Q: What does the starting design look like on its target? It is a 94-residue minibinder against an HTH marR-type domain-containing protein.

Target sequence: MNYQLVNDYLTSIFNNVLVIEETSLRASRFKDVSIKEMHTIDVIGSTPNATPSDISRELMVTLGTVTTSLNNLERKGYIERRRSEVDRRVVHLSLTKNGRLLYRLHQQFHKRMVNQIIGDMSPEEKKVMQKGLQNLYRFLEEIK

Starting binder: GKKELVEYAKEAAENLSEEELAEKVIKLAKKFDDNSEVIEAVKEGDLDKDDLKAAYISLAVGEAEGDSDLADKYFLAYYMNNLNIDQFVEYIKQ

Backbone model:
């Protein structure tokens, strides 16, 4: 096992992911959406009845930061706010037509990336990779 | 070849109503699997007629090649390169 090789790959991945996503958004139909705003859309799209607190927790940012992103996304026509009928102190978030379109395309991008990574792997190789990814995921969840 | 297939698919899509095109997009998407993203987008009315044309062309090319990943690649490229339909057809032909 070559620690330096694994570390070099992780470092390159961590350094380059945001740059690549930002470049892709700037070239797309959705060039008015920042990468941080895209991550907010991801949480809303993947979380039934998402609240600002859900976004703050998932993205590890303050509620103030979340509020700013939500205001910008609402102004740009990607999200809607509504108060819960059960508890009017609770604000629920949903995606508009444009928000859903962007979310679905981003999900397709991630699905395609995953398939590029694992598509040629044997079942045994997939199992080993899954274990490695689970270890990384648990490590990151512990230090959140 | 692929160039002729893409032109045929474009022409076929142009001759369909939005409703007919939506039905064909769903039918083609189901051939690959129950790909819920495209099917859900159609069912929710999230795709306009040009979006449906792009989806149809992508799926038709993917079906002809037996490659659902290729269909996903082209449909994603339609949005991620901010293409209109004519530009999209030329993009696929390359």
């Amino acid at each position: 096992m070559n620690y330096q090789l694994v570390n070099d790959y992780l470092t390159s991945i961590f350094n380059n992911v945001l740059v690549i996503e930002e470049t892709s958004l700037r070239a797309s139909r959705f060039k008015d959406v920042s990468i941080k705003e895209m991550h907010t859309i991801d949480v809303i799209g993947s979380t039934p009845n998402a609240t600002p607190s859900d976004i703050s927790r998932e993205l590890m940012v303050t509620l103030g930061t979340v509020t700013t992103s939500l205001n910008n996304l609402e102004r740009k026509g990607y999200i809607e706010r509504r108060r819960s009928e059960v508890d009017r102190r609770v604000v629920h978030l949903s995606l508009t037509k444009n928000g859903r379109l962007l979310y679905r395309l981003h999900q397709q991008f991630h699905k395609r990336m995953v398939n590029q990574i694992i598509g040629d792997m044997s079942p045994e190789e997939k199992k080993v990779m899954q274990k490695g990814l689970q270890n990384l995921y648990r490590f990151l969840e512990e230090i959140k | 070849g692929k160039k002729e297939l893409v032109e045929y698919a474009k022409e076929a899509a142009e001759n369909l109503s939005e409703e007919e095109l939506a039905e064909k997009v769903i039918k083609l998407a189901k051939k690959f699997d129950d790909n819920s993203e495209v099917i859900e987008a159609v069912k929710e009315g999230d795709l306009d007629k040009d979006d449906l044309k792009a989806a149809y062309i992508s799926l038709a090319v993917g079906e002809a090649e037996g490659d659902s990943d290729l269909a996903d690649k082209y449909f994603l490229a339609y949005y991620m390169n901010n293409l209109n339909i004519d530009q999209f057809v030329e993009y696929i032909k390359q």

A: All structures and binding effects here are computed, not measured. The binder sits on a mostly helical, arginine-rich surface. On its fifth helix, Leu76 rests against target Leu105 and Phe109, and Met80 against target Ser24 and Ser28. Binder Tyr79 nestles among target Arg29, Phe30, Leu101 and Leu105, with a hydrogen bond between its backbone and that of Arg29.

Salt bridges surround this patch: binder Glu44 and Asp46 pair with target Arg100 and Arg104, binder Asp51 with target Arg29, and binder Asp69 with target Arg112.

Q: Each trial alters the best binder so far, the incumbent, and is compared with it. Does the first swap, p.Met80Gln, make the binder stick better?

A: No, predicted binding stays roughly where it was. The more polar glutamine only grazes target Ser24 and Ser28, while binder Asp72 and Leu76 pick up contacts with target Gln108. These changes may offset each other. The starting design remains the incumbent.

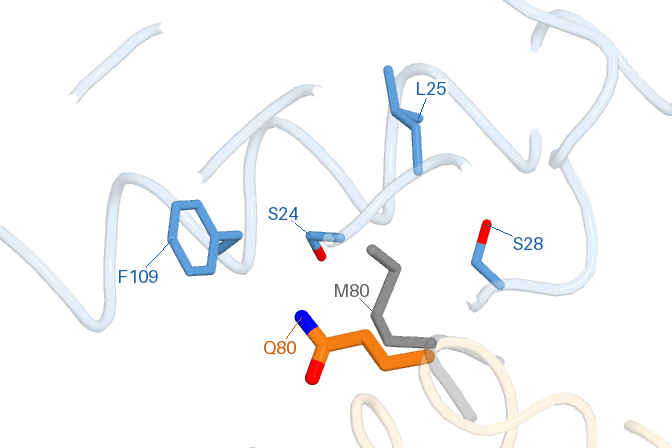
The p.Met80Gln swap, with the old side chain in gray, the new one in orange, and target Ser24, Leu25, Ser28 and Phe109 in blue. Here and below, any dashes link polar atoms that lie close in one sampled model; some don't hold up in repeat predictions, and the text doesn't count them.

Q: Is p.Tyr78Gly an upgrade?

A: No, it is a large predicted downgrade. Binder Tyr78, in helix 5, only brushes target Arg29, yet with glycine there the binder has no reliable placement. So light a contact hardly explains that. Glycine may destabilize the helix, or the ring may support the binder's own fold.

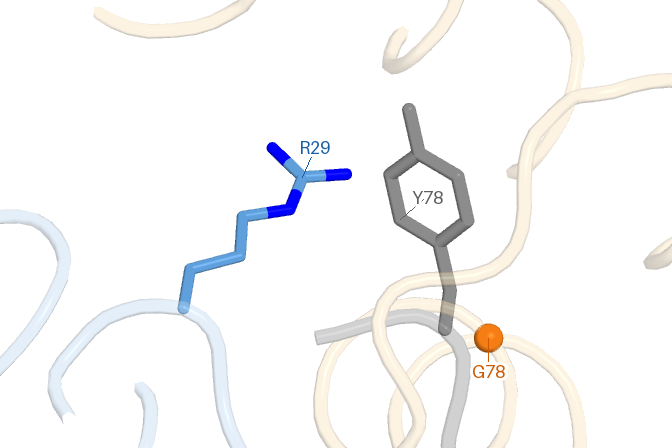
The p.Tyr78Gly swap beside target Arg29.

Q: Does a variant with p.Val38Arg and p.Tyr79Phe bind less or more avidly than the incumbent?

A: More avidly, by prediction, and both swaps carry forward. Binder position 38, in helix 3, has no lasting target contact before or after. Binder Phe79 keeps the tyrosine's backbone hydrogen bond and all its neighbours. Shedding a hydroxyl could suit the greasy target Leu101 and Leu105, but the contacts do not explain the gain, and neither swap can take sole credit.

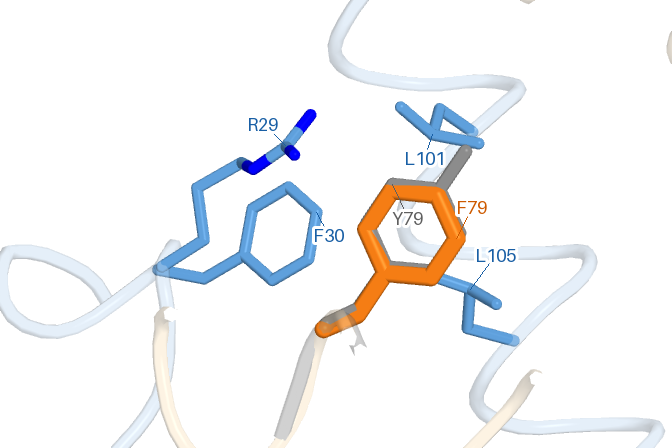
The p.Tyr79Phe swap among target Arg29, Phe30, Leu101 and Leu105.

Q: Do p.Asp46Asn and p.Asp69Ser improve the binder's grip?

A: No, they make predicted binding far worse. In a binder loop, Asn46 gives up the salt bridges to target Arg100 and Arg104 and lies against target Lys97 and Leu101. In helix 5, Ser69 keeps a backbone hydrogen bond to target Arg112 but loses the salt bridge. Removing negative charge opposite these arginines is the likely cost, though each swap's share is unknown.

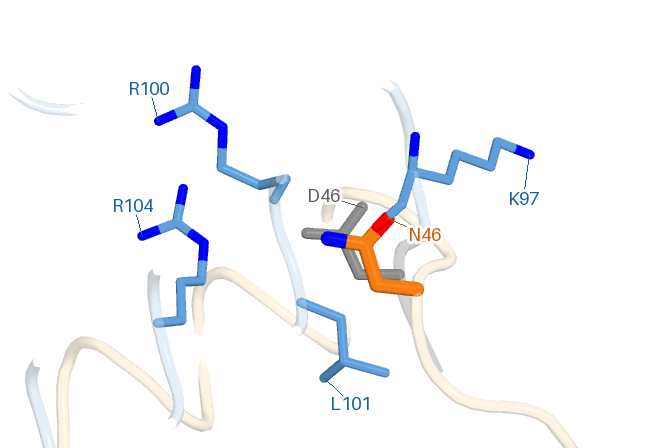
The p.Asp46Asn swap with target Lys97, Arg100, Leu101 and Arg104.

Q: Is p.Phe79Leu with p.Asn82Gly a step up?

A: No, the prediction is a big step down. In the incumbent, Phe79 covers the hydrophobic patch and loop residue Asn82 leans on target Ser28 and Arg29. The variant cannot be placed with confidence, so its contacts are unknown. Leucine may fill the patch poorly, and glycine may loosen the loop.

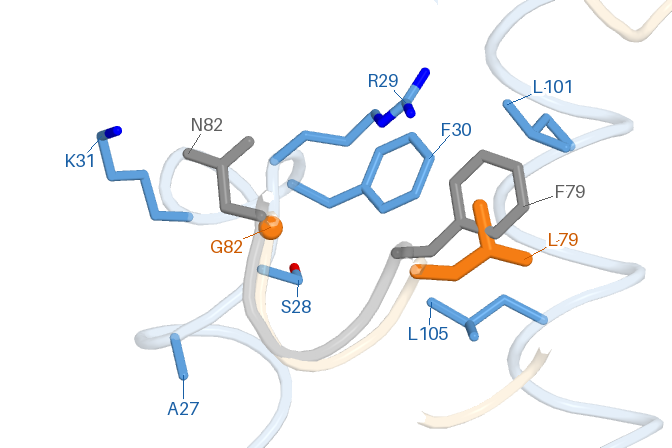
The p.Phe79Leu and p.Asn82Gly swaps near target Ala27 through Lys31, Leu101 and Leu105.

Q: With p.Phe79Leu and p.Met80Glu, is binding less or more avid?

A: Far less avid, as modelled. Again no dependable bound arrangement emerges. The binder loses its ring at 79 and puts a charge where Met80 lies against target Ser24 and Ser28. Leucine is common to this trial and the previous one, which casts suspicion on it without isolating it.

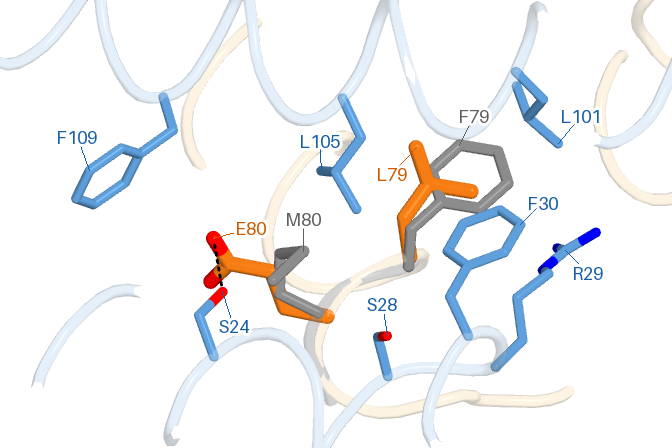
The p.Phe79Leu and p.Met80Glu swaps with target Ser24, Ser28, Arg29, Phe30, Leu101, Leu105 and Phe109.

Q: Does the binder stick better with p.Phe79Met and p.Asn82Ser?

A: No, it is expected to stick much worse. Binder Met79 still meets target Arg29 and Leu105, but loses target Phe30, Leu101 and the backbone hydrogen bond. Binder Ser82 makes hydrogen bonds to the target backbone at Ala27 and Arg29, while binder Tyr78 loses one to Arg29. A flexible chain may be a poor substitute for a flat ring, although the serine could contribute too.

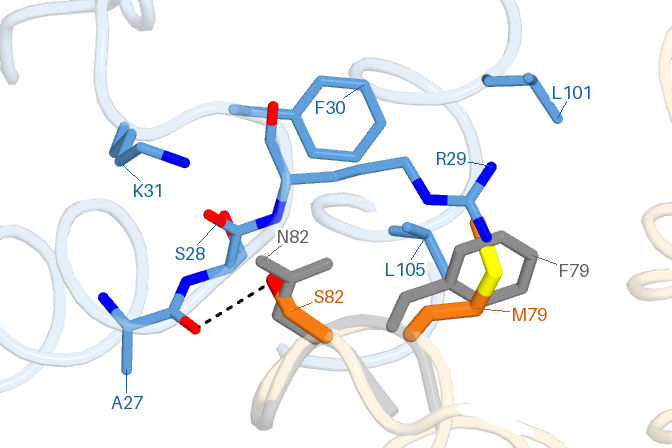
The p.Phe79Met and p.Asn82Ser swaps beside target Ala27 through Lys31, Leu101 and Leu105.

Q: Are p.Asp46Glu and p.Lys73Gln an upgrade?

A: Yes, a predicted upgrade, and this becomes the incumbent. Binder Glu46 keeps the salt bridges to target Arg100 and Arg104 and adds packing against target Leu101 and Arg104, plausibly because it is a carbon longer. Binder Leu47 now reaches target Leu101 as well. In helix 5, Gln73 rests on target Arg112 as the lysine does, but without a like charge. This trial alone cannot separate the two effects.

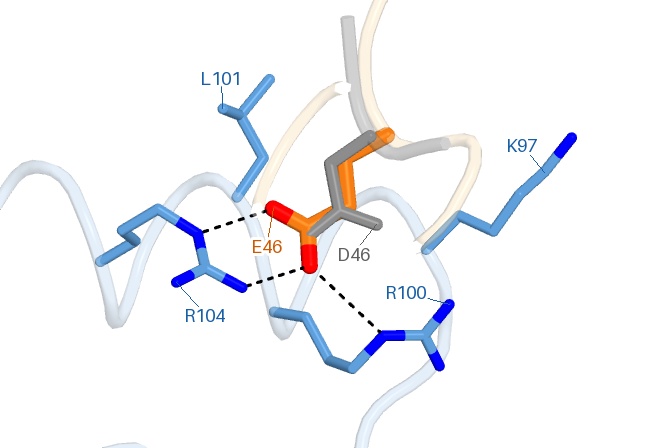
The p.Asp46Glu swap facing target Lys97, Arg100, Leu101 and Arg104.

Q: Does the variant with p.Glu37Gly and p.Gln73Trp bind less or more avidly?

A: About equally avidly in the prediction, so the incumbent stays. In binder helix 3, Gly37 loses the glutamate's salt bridge to target Arg104 and most of its packing on target Arg104 and Gln108. Binder Trp73 still lies on target Arg112, and binder Asn35 gains a backbone hydrogen bond to target Gln108. Either that salt bridge matters little or the other changes compensate.

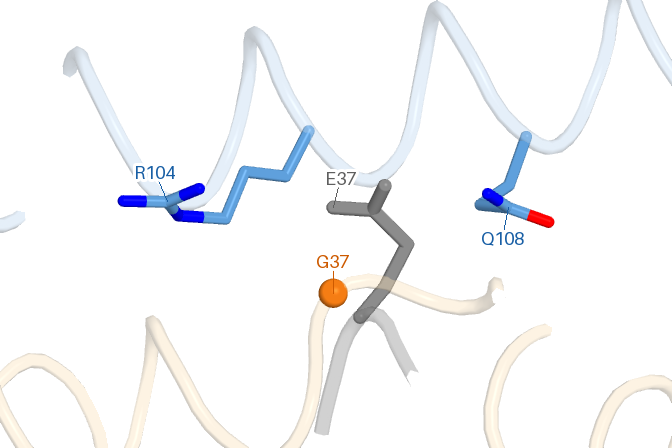
The p.Glu37Gly swap opposite target Arg104 and Gln108.

Q: Do p.Glu46Trp and p.Phe79Tyr help the binder hold on?

A: No, computed binding is far worse. Binder Trp46 lies against target Lys97, Arg100 and Arg104 but cannot form salt bridges, and binder Glu37 also loses its bridge to Arg104. Binder Tyr79 keeps the phenylalanine's contacts. That points toward the missing acid at 46, without clearing the restored hydroxyl.

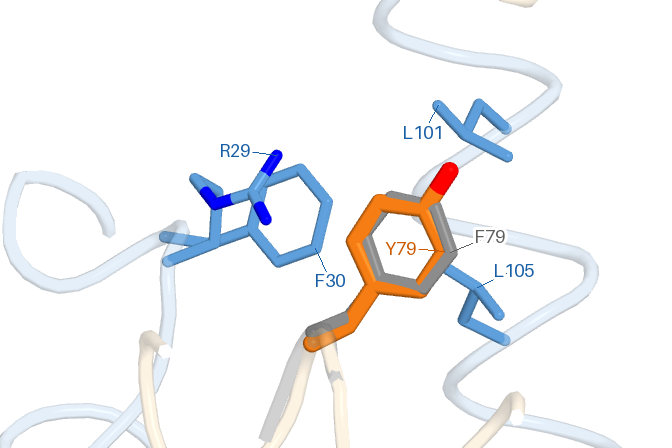
The p.Phe79Tyr swap amid target Arg29, Phe30, Leu101 and Leu105.

Q: Is p.Glu46Asp on its own an upgrade?

A: No, a large downgrade is predicted. Binder Asp46 still bridges to target Arg100 and Arg104, but trades its packing on target Leu101 and Arg104 for target Lys97. Binder Leu47 loses target Leu101 too. This single reversal shows that glutamate matters in the modelled incumbent, probably because its reach allows charge pairing and close packing together.

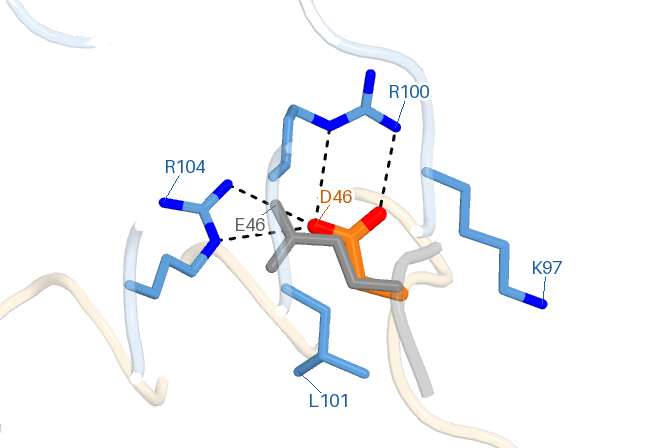
The p.Glu46Asp swap near target Lys97, Arg100, Leu101 and Arg104.

Q: Do p.Glu37Gln and p.Gly45Trp make binding less or more avid?

A: Much less avid, according to the prediction. Binder Gln37 exchanges the salt bridge to target Arg104 for a hydrogen bond to target Gln108. In the binder's loop, Gly45 only skims target Lys97, whereas Trp45 spreads over target Leu101, Arg104, Leu105 and Gln108. Meanwhile, binder Glu46 loses its bridge to target Arg104 and its packing on target Arg100 and Leu101. The ring may gain its contacts by displacing a more useful neighbour.

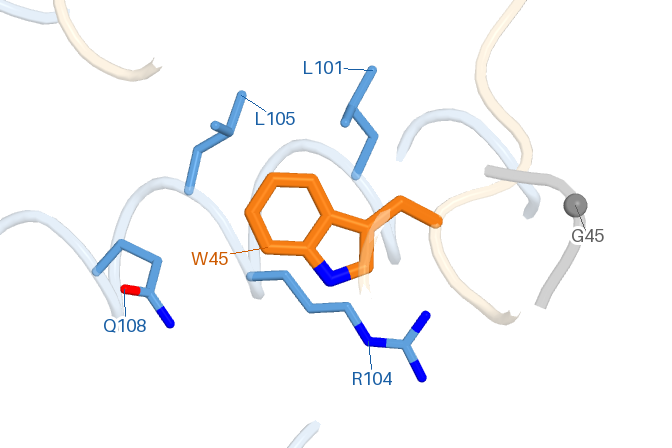
The p.Gly45Trp swap, with the old binder overlaid on the new pose, by target Leu101, Arg104, Leu105 and Gln108.

Q: Does combining p.Leu76Trp and p.Phe79Gln make the binder stick better?

A: No, modelled binding is far worse, and the binder's position becomes uncertain. The incumbent's Leu76 touches target Leu105, Gln108 and Arg112, one helical turn from binder Phe79. Tryptophan might crowd that spot, and a polar glutamine probably suits the target's leucines badly. Either could be responsible.

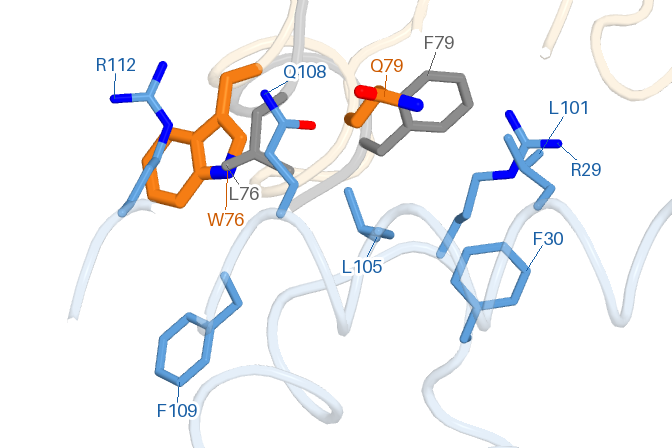
The p.Leu76Trp and p.Phe79Gln swaps with target Arg29, Phe30, Leu101, Leu105, Gln108, Phe109 and Arg112.

Q: Is p.Glu37Trp an upgrade?

A: Yes, it is a predicted upgrade and joins the incumbent. Binder Trp37 gives up the salt bridge to target Arg104, still lies against target Arg104 and Gln108, and now reaches target Leu105. Covering that nonpolar surface seems worth more than the charge pair, which fits the unchanged outcome of the trial containing glycine here.

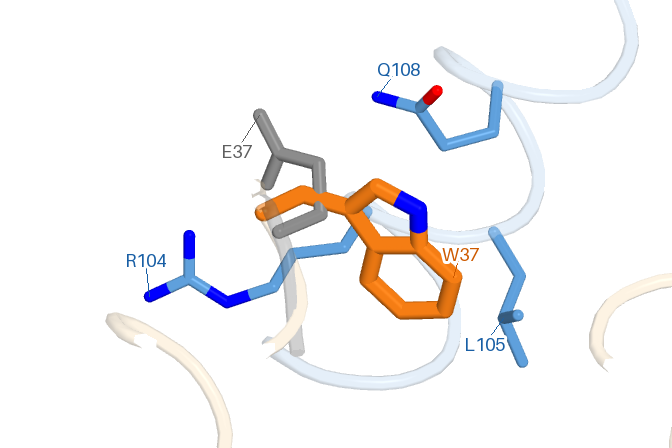
The p.Glu37Trp swap against target Arg104, Leu105 and Gln108.

Q: Does a binder carrying p.Asp69Gln and p.Asn82Tyr bind less or more avidly?

A: Less avidly, as computed. Binder Gln69 loses the salt bridge to target Arg112 and finds no stable contact in its place. Binder Tyr82 rests on target Ser28 and Arg29 just as asparagine does, so its bulk brings no new partner. The lost charge pair is the more visible explanation, though it is not isolated.

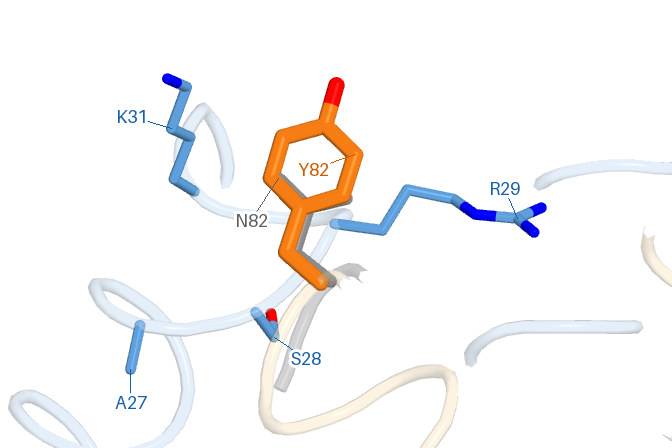
The p.Asn82Tyr swap beside target Ala27, Ser28, Arg29 and Lys31.

Q: Do p.Asp51Gln and p.Asn82Ser tighten the binder's hold?

A: No, they weaken predicted binding. In binder helix 4, Gln51 drops the salt bridge to target Arg29 and makes only glancing contact. Binder Ser82 replaces the asparagine's packing with hydrogen bonds to the target backbone at Ala27, Ser28 and Arg29. Those bonds apparently fail to repay what is lost.

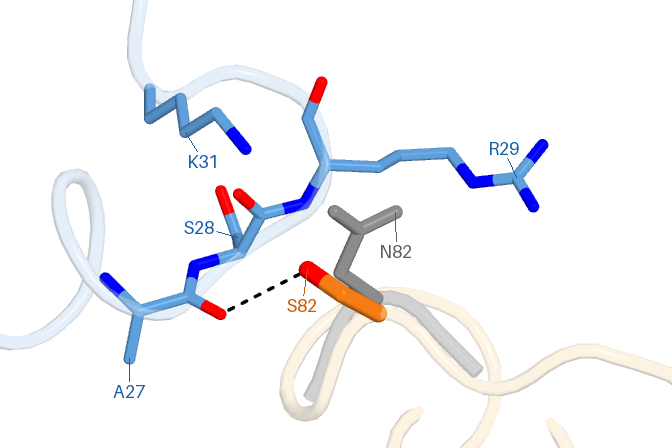
The p.Asn82Ser swap next to target Ala27, Ser28, Arg29 and Lys31.

Q: Is p.Ala41Trp a step up?

A: No, it is a steep step down in predicted binding. Binder Ala41, in helix 3, just grazes target Arg104, while Trp41 reaches target Leu101. Binder Glu46 then loses its bridge to target Arg104, and binder Leu47 its contact with target Leu101. Binder Glu40 and Glu44 pair with that arginine instead. As at binder position 45, bulk seems to disturb the fit of the nearby loop.

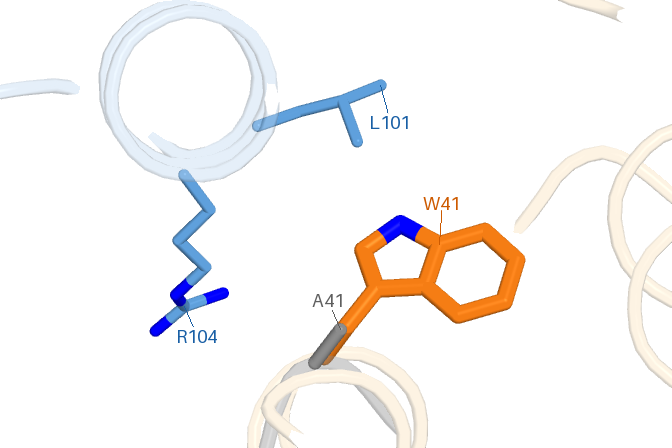
The p.Ala41Trp swap with target Leu101 and Arg104.

Q: With p.Asp51Gln and p.Leu76Glu, is binding less or more avid?

A: It is predicted to be less avid. Binder Gln51 again lacks the salt bridge to target Arg29, and binder Tyr78 loses its hydrogen bond to that residue. Binder Glu76 turns the leucine's packing on target Arg112 into a salt bridge and also touches target Gln108. Both trials containing Gln51 fare worse, suggesting that Arg29 needs its acidic partner, but neither tests that swap alone.

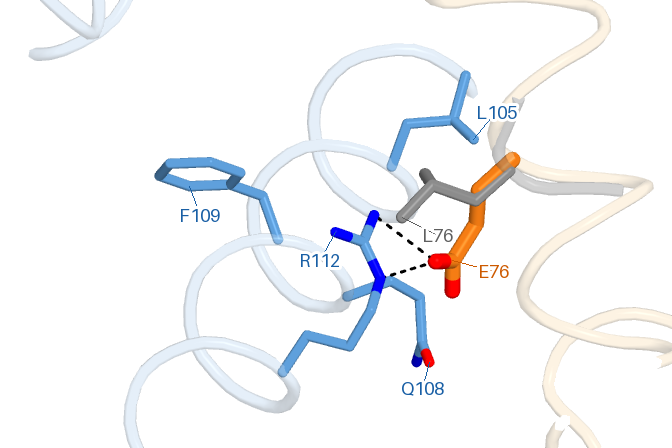
The p.Leu76Glu swap near target Leu105, Gln108, Phe109 and Arg112.

Q: Which design comes out best overall?

A: The one carrying p.Glu37Trp, p.Val38Arg, p.Asp46Glu, p.Lys73Gln and p.Tyr79Phe. It is predicted to bind far better than the start, and its interface is modelled with confidence.

Final binder: GKKELVEYAKEAAENLSEEELAEKVIKLAKKFDDNSWRIEAVKEGELDKDDLKAAYISLAVGEAEGDSDLADQYFLAYFMNNLNIDQFVEYIKQ

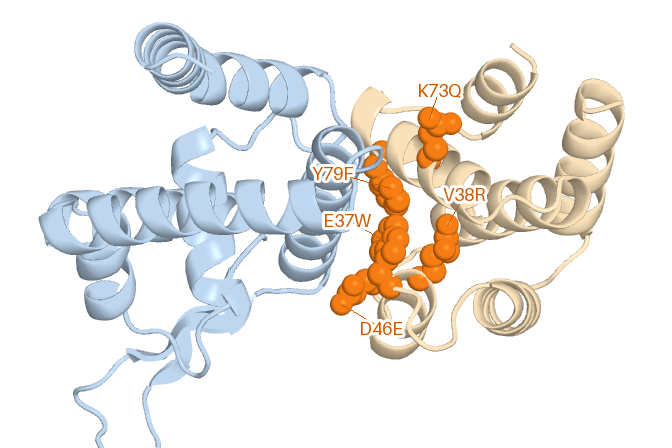
The whole final complex, with the target in pale blue, the binder in pale orange and the side chains that differ from the start as orange spheres.

Q: What does this target want from a binder?

A: The predictions favor hydrophobic cover for the target's leucines, surrounded by acids that meet its arginines. The cover comes from binder Phe79 on target Leu101 and Leu105, binder Leu47 on Leu101, and binder Trp37 on Leu105. Among the acids, the clearest preference is glutamate over the shorter aspartate at binder position 46, facing target Arg100 and Arg104. Paired swaps also support keeping binder Asp51 for target Arg29 and binder Asp69 for target Arg112. The separate value of binder Arg38 and Gln73 is unresolved.

The predictions disfavor glycine in place of binder Tyr78, and every variant without an aromatic ring at 79 fares far worse, though each carries a second swap. They also argue against tryptophan at binder position 41, and probably 45, where new contacts come at the expense of those made by binder Glu46.